# Side-chain changes in a nanobody against E. coli N5-carboxyaminoimidazole ribonucleotide mutase

The target is N5-carboxyaminoimidazole ribonucleotide mutase from Escherichia coli.

Target sequence: SSRNNPARVAIVMGSKSDWATMQFAAEIFEILNVPHHVEVVSAHRTPDKLFSFAESAEENGYQVIIAGAGGAAHLPGMIAAKTLVPVLGVPVQSAALSGVDSLYSIVQMPRGIPVGTLAIGKAGAANAALLAAQILATHDKELHQRLNDWRKAQTDEVLENPDPRGAA

Starting nanobody, numbered sequentially along its chain: EVQLVESGGGLVQPGGSLTLSCAASGFTVKGYYIAWYRQAPGKKRELVAGVIIDGLTVYMDSVKGRFTISRDNAKNSVYLQMNSLRAEDTAVYYCAANSLRSFGEEFQYWGQGTLVTVSS

Every structure and binding outcome here is computed, and none is measured.

## E105->D

Problem: The starting nanobody is our reference. What happens when E105->D shortens an acidic side chain in its CDR3?

Solution: The modelled interface deteriorates sharply, and the reference stays. Binder E105 rests against target F24 and forms a salt bridge with target K122, but with aspartate the nanobody cannot be placed reliably. Since the charge is unchanged, the likely difficulty is reach.

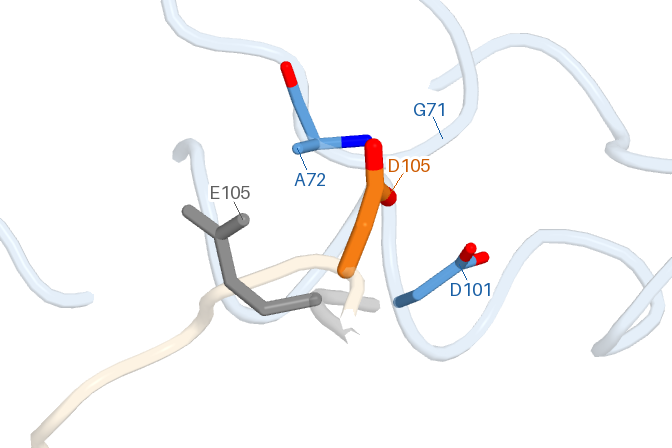
E105->D near target G71, A72 and D101, with the old side chain gray, the new one orange and target residues blue. The close-ups each come from a single predicted structure, whose polar contacts are dashed; the text follows the consensus of the predictions, so the two can differ.

## V58->A + R101->E + G104->S

Problem: How does a candidate fare with V58->A in CDR2 and R101->E + G104->S in CDR3?

Solution: It is far inferior by the score and is dropped. In the reference, binder V58 contacts target I31, binder R101 pairs with target E157, and binder G104 grazes target F24 and E27. The candidate has no dependable binding geometry. Repulsion between the new glutamate and target E157 is plausible, but that change is not tested alone.

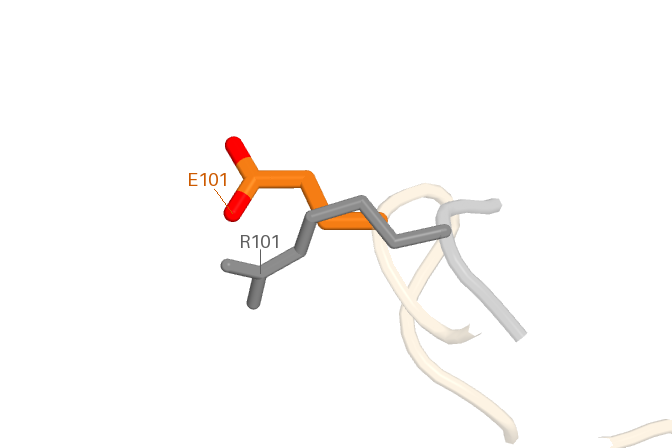
R101->E, with no target residue near enough to be drawn.

## I53->G + V58->A

Problem: What follows from trimming two hydrophobic CDR2 side chains with I53->G + V58->A?

Solution: The candidate is predicted to bind more tightly and becomes the reference. Binder I53 lies against target D149, whereas glycine only brushes target A153. At binder position 58, packing against target I31 gives way to faint contact with target E30 and I31. Binder L100 also gains a backbone hydrogen bond to target E157. Removing a greasy group from beside a carboxylate may help, though neither change can be credited separately.

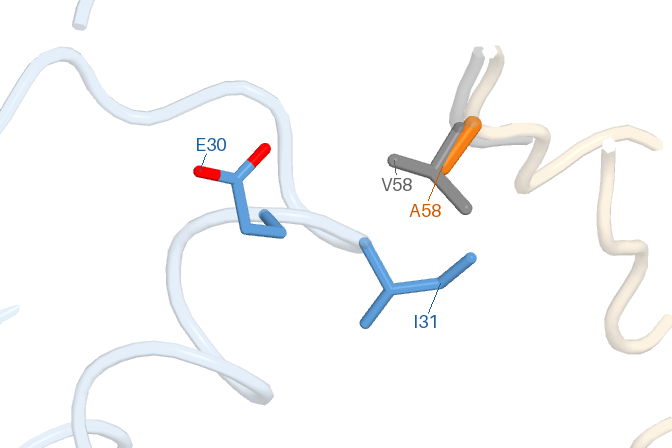
V58->A beside target E30 and I31.

## A58->R

Problem: Suppose A58->R now puts a long, positive side chain at this CDR2 position. What do you expect?

Solution: The modelled interface improves greatly, and R58 is carried forward. Alanine hardly reaches target E30 and I31, while arginine packs against both and forms salt bridges with target E27 and E30. These glutamates sit about a helical turn apart, so arginine seems well suited: its charged tip meets the acids while its stem supplies packing.

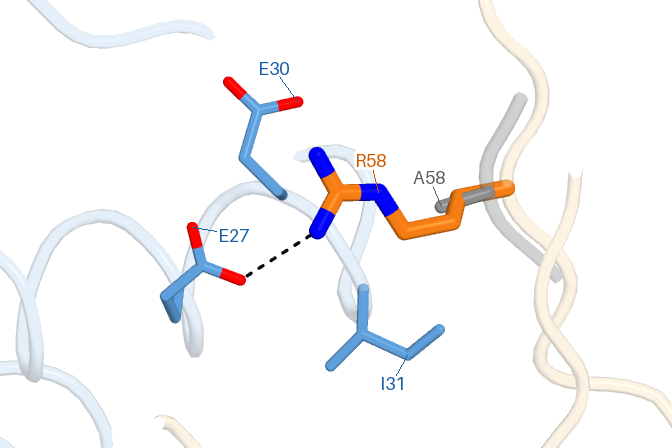
A58->R with target E27, E30 and I31.

## G31->F + L100->Y

Problem: What do aromatic rings do in CDR1 and CDR3, introduced as G31->F + L100->Y?

Solution: Binding is predicted to be much weaker, so the reference holds. Binder G31 skims target A153, D156 and E157, and binder L100 nestles against target W150, A153 and Q154. With the rings, no convincing complex emerges. Either could crowd this target helix, but the pair does not tell us which.

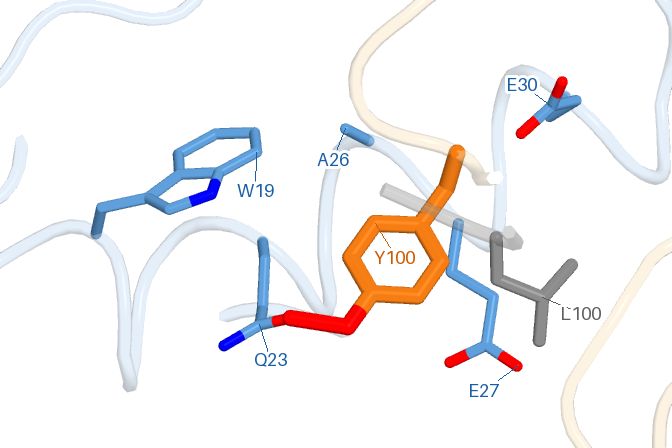
L100->Y with target W19, Q23, A26, E27 and E30.

## G55->R

Problem: Binder G55, in CDR2, has no consistent contact with the target. What is the effect of G55->R?

Solution: The candidate is about level by the score and is not adopted. The arginine reaches target Q145 and forms a salt bridge with target D149, and binder D61 pairs with target R3. However, binder K30 and R101 lose their salt bridges to target E160 and E157, respectively. Gains and losses appear to cancel.

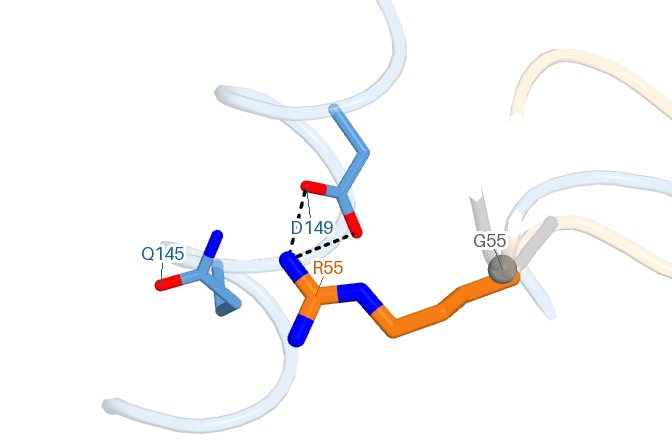
G55->R with target Q145 and D149.

## D54->E

Problem: How does lengthening the neighbouring CDR2 acid, D54->E, turn out?

Solution: The change is predicted to be harmless but no real help, and the reference remains. Aspartate only just reaches target K152, whereas glutamate forms a salt bridge with it. Meanwhile binder K30 loses its bridge to target E160, and binder I52 its packing on target W150. A new ion pair need not mean a net gain.

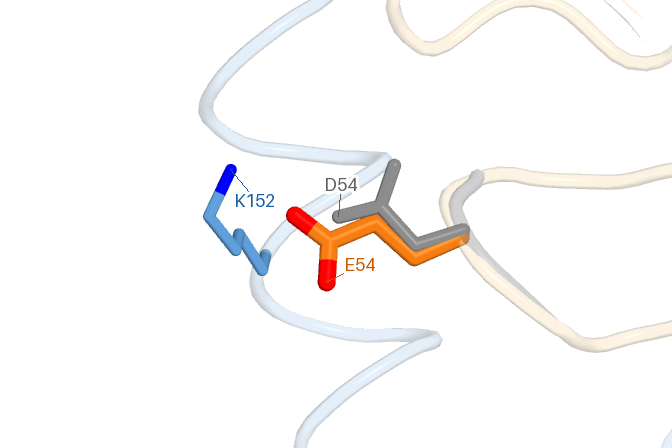
D54->E with target K152.

## I52->L

Problem: I52->L moves the branch point of a CDR2 side chain without altering its size. Does that matter?

Solution: The candidate is probably inferior by the score, and I52 stays. Leucine keeps the contacts with target I31 and W150 and adds target A153, so local packing does not explain the result. Farther away, some hydrogen bonds rearrange, binder K30 loses its bridge to target E160, and binder Y109 stops packing against target A167.

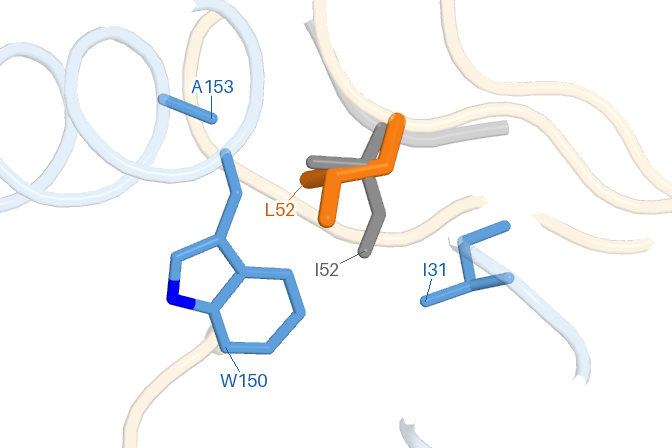
I52->L with target I31, W150 and A153.

## G53->Y

Problem: What if G53->Y gives this CDR2 glycine position a large ring?

Solution: Predicted binding is essentially unchanged, and the reference is kept. Where glycine merely grazes target A153, tyrosine lies along target D149, K152 and A153 and hydrogen-bonds to target D156. Lost polar links from binder K30 to target E160 and from binder S99 to target E157 may offset this. The position evidently has room, so bulk alone is unlikely to have counted against the original isoleucine.

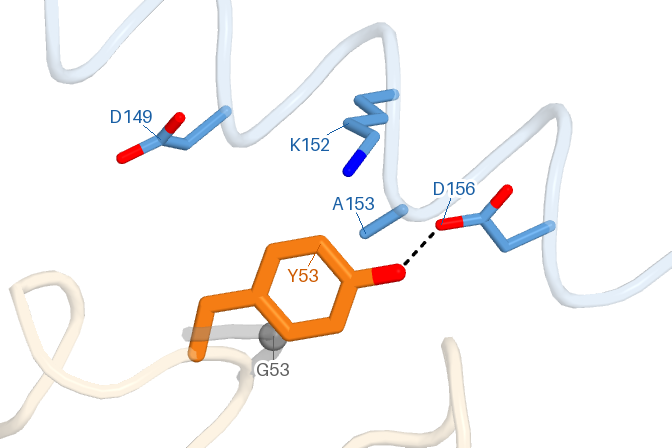
G53->Y with target D149, K152, A153 and D156.

## G53->F + L56->Y + R58->H

Problem: How does CDR2 respond to three rings at once, G53->F + L56->Y + R58->H?

Solution: The modelled interface deteriorates severely, and the candidate is set aside. In the reference, binder G53 has little contact, binder L56 sits among target I31, R146, D149 and W150, and binder R58 bridges target E27 and E30. The candidate finds no trustworthy placement. Tyrosine may overfill the leucine site, and the shorter, mostly neutral histidine probably cannot replace arginine's bridges, but these effects cannot be separated.

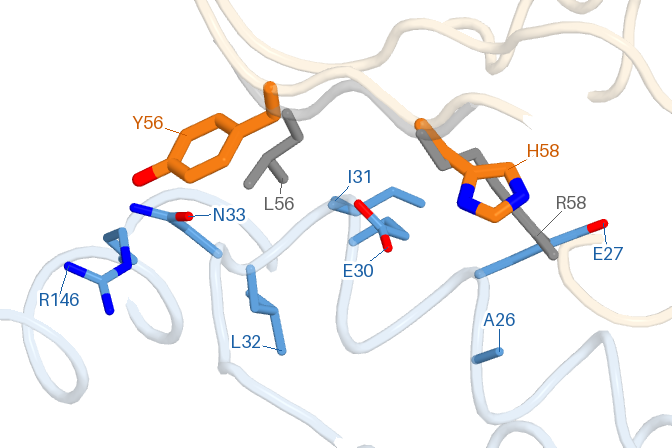
L56->Y + R58->H with target residues including E27, E30, I31 and R146.

## G26->F + Y33->F + I52->M

Problem: What comes of G26->F + Y33->F in CDR1 together with I52->M in CDR2?

Solution: The combination is predicted to be very harmful, leaving the reference in place. Binder G26 and Y33 have only glancing contact with target A167 and I31, respectively, while binder I52 presses against target I31 and W150. The new complex is too uncertain to read contacts from. Altered packing or loop shape could be responsible.

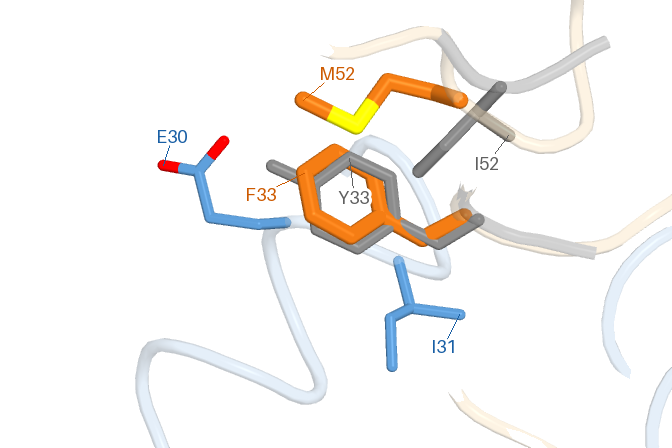
I52->M + Y33->F with target E30 and I31.

## I52->V + F103->I

Problem: I52->V + F103->I shrinks hydrophobic residues in CDR2 and CDR3. Which way does this go?

Solution: The candidate roughly ties by the score and is not taken up. Valine retains only a light touch on target I31 and W150. At binder position 103, isoleucine keeps target E27 and I31 but loses phenylalanine's contacts with target I28 and W150. New packing of binder Y33 on target I31 and binder L56 on target L32 may compensate.

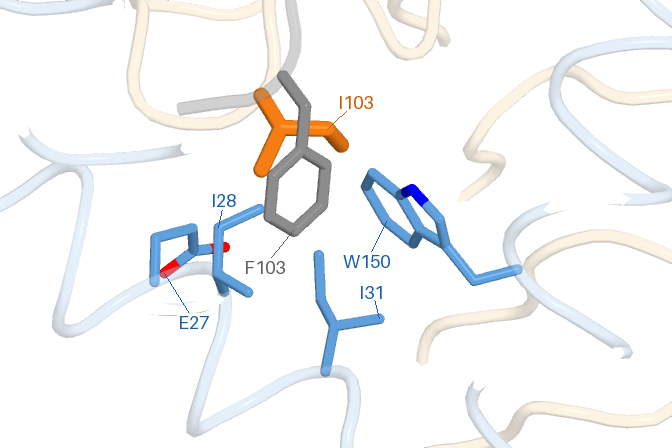
F103->I with target E27, I28, I31 and W150.

## G53->T + D54->E + G55->R

Problem: What happens when three consecutive CDR2 residues change, G53->T + D54->E + G55->R?

Solution: The modelled interface improves, and this candidate becomes the reference. In place of glycines with little or no contact, binder T53 hydrogen-bonds to target D149, and binder R55 forms a salt bridge with that aspartate while leaning on target Q145. Binder E54 has no stable partner, unlike when it is introduced alone. Binder L56 gains target L32, and binder K30 loses its bridge to target E160.

D54->E and G55->R are each neutral alone, so the gain may come from threonine or from the combination. G53->T is never tested by itself.

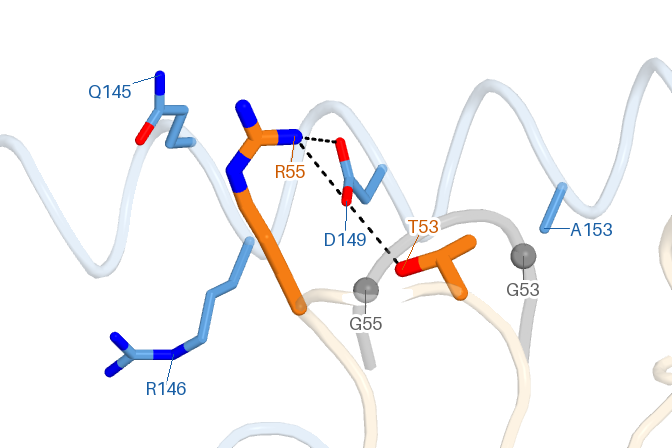
G55->R + G53->T with target Q145, R146, D149 and A153.

## G104->M

Problem: Binder G104, in CDR3, lies close to target F24 and E27. What does G104->M do?

Solution: The candidate is predicted to bind more weakly, so glycine stays. Methionine packs against target E27, but binder R58 loses its salt bridge to target E30, and binder E105 its bridge to target K122. The added bulk plausibly disturbs both neighbours, whose importance the earlier single changes suggest.

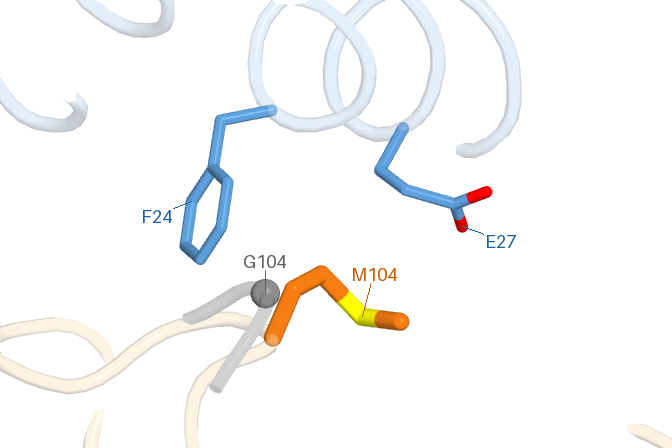
G104->M with target F24 and E27.

## Y32->R + L56->Y + S99->R

Problem: How does a change in each CDR, Y32->R + L56->Y + S99->R, compare with the reference?

Solution: It is far inferior by the score and is discarded. Binder Y32 and S99 both contact target E157 in the reference, and binder L56 fits against target I31, L32, R146, D149 and W150. Although arginines might seem to suit a nearby acid, no reliable arrangement results. Crowding is a possible cause. L56->Y appears in both this and an earlier poor candidate, which is suggestive but does not isolate it.

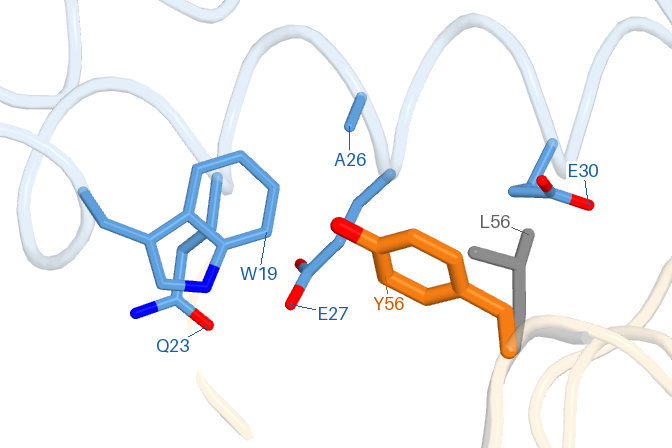
L56->Y with target W19, Q23, A26, E27 and E30.

## The resulting design and what the target wants

The best design overall carries I53->T + D54->E + G55->R + V58->R relative to the start. It is predicted to bind far more tightly, with a confidently modelled interface.

Final sequence: EVQLVESGGGLVQPGGSLTLSCAASGFTVKGYYIAWYRQAPGKKRELVAGVITERLTRYMDSVKGRFTISRDNAKNSVYLQMNSLRAEDTAVYYCAANSLRSFGEEFQYWGQGTLVTVSS

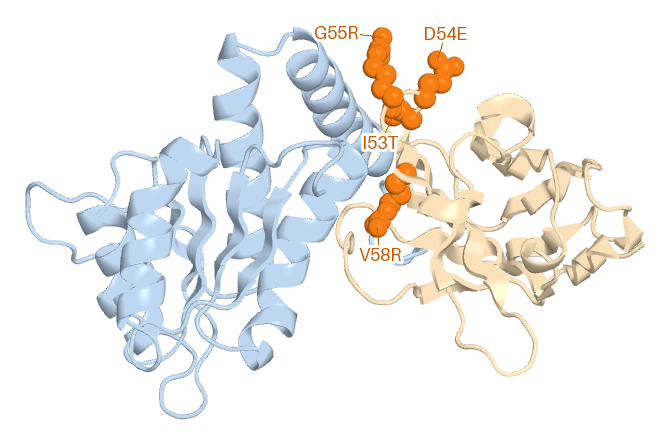
The whole final complex, with the target pale blue, the binder pale orange and side chains that differ from the start as orange spheres.

The predictions favor a hydrophobic centre with matched charges around it. Binder I52, L56, L100 and F103 cover the patch around target I31 and W150. Smaller hydrophobic residues at binder positions 52 and 103 are tolerated together, while every candidate with tyrosine at 56 or 100 fares badly, always alongside other changes.

Around that centre, the clearest predicted gain is arginine at binder position 58, facing target E27 and E30. The predictions also favor a full-length glutamate at binder position 105 for target K122, and the binder's T53, E54 and R55 as a set, presenting a hydroxyl and a positive charge to target D149. Keeping binder R101 opposite target E157 looks sensible, on less direct evidence.

They argue against shortening binder E105, putting bulk at binder G104, or adding several large side chains at once. A new contact is best judged together with whatever the rest of the modelled interface gives up for it.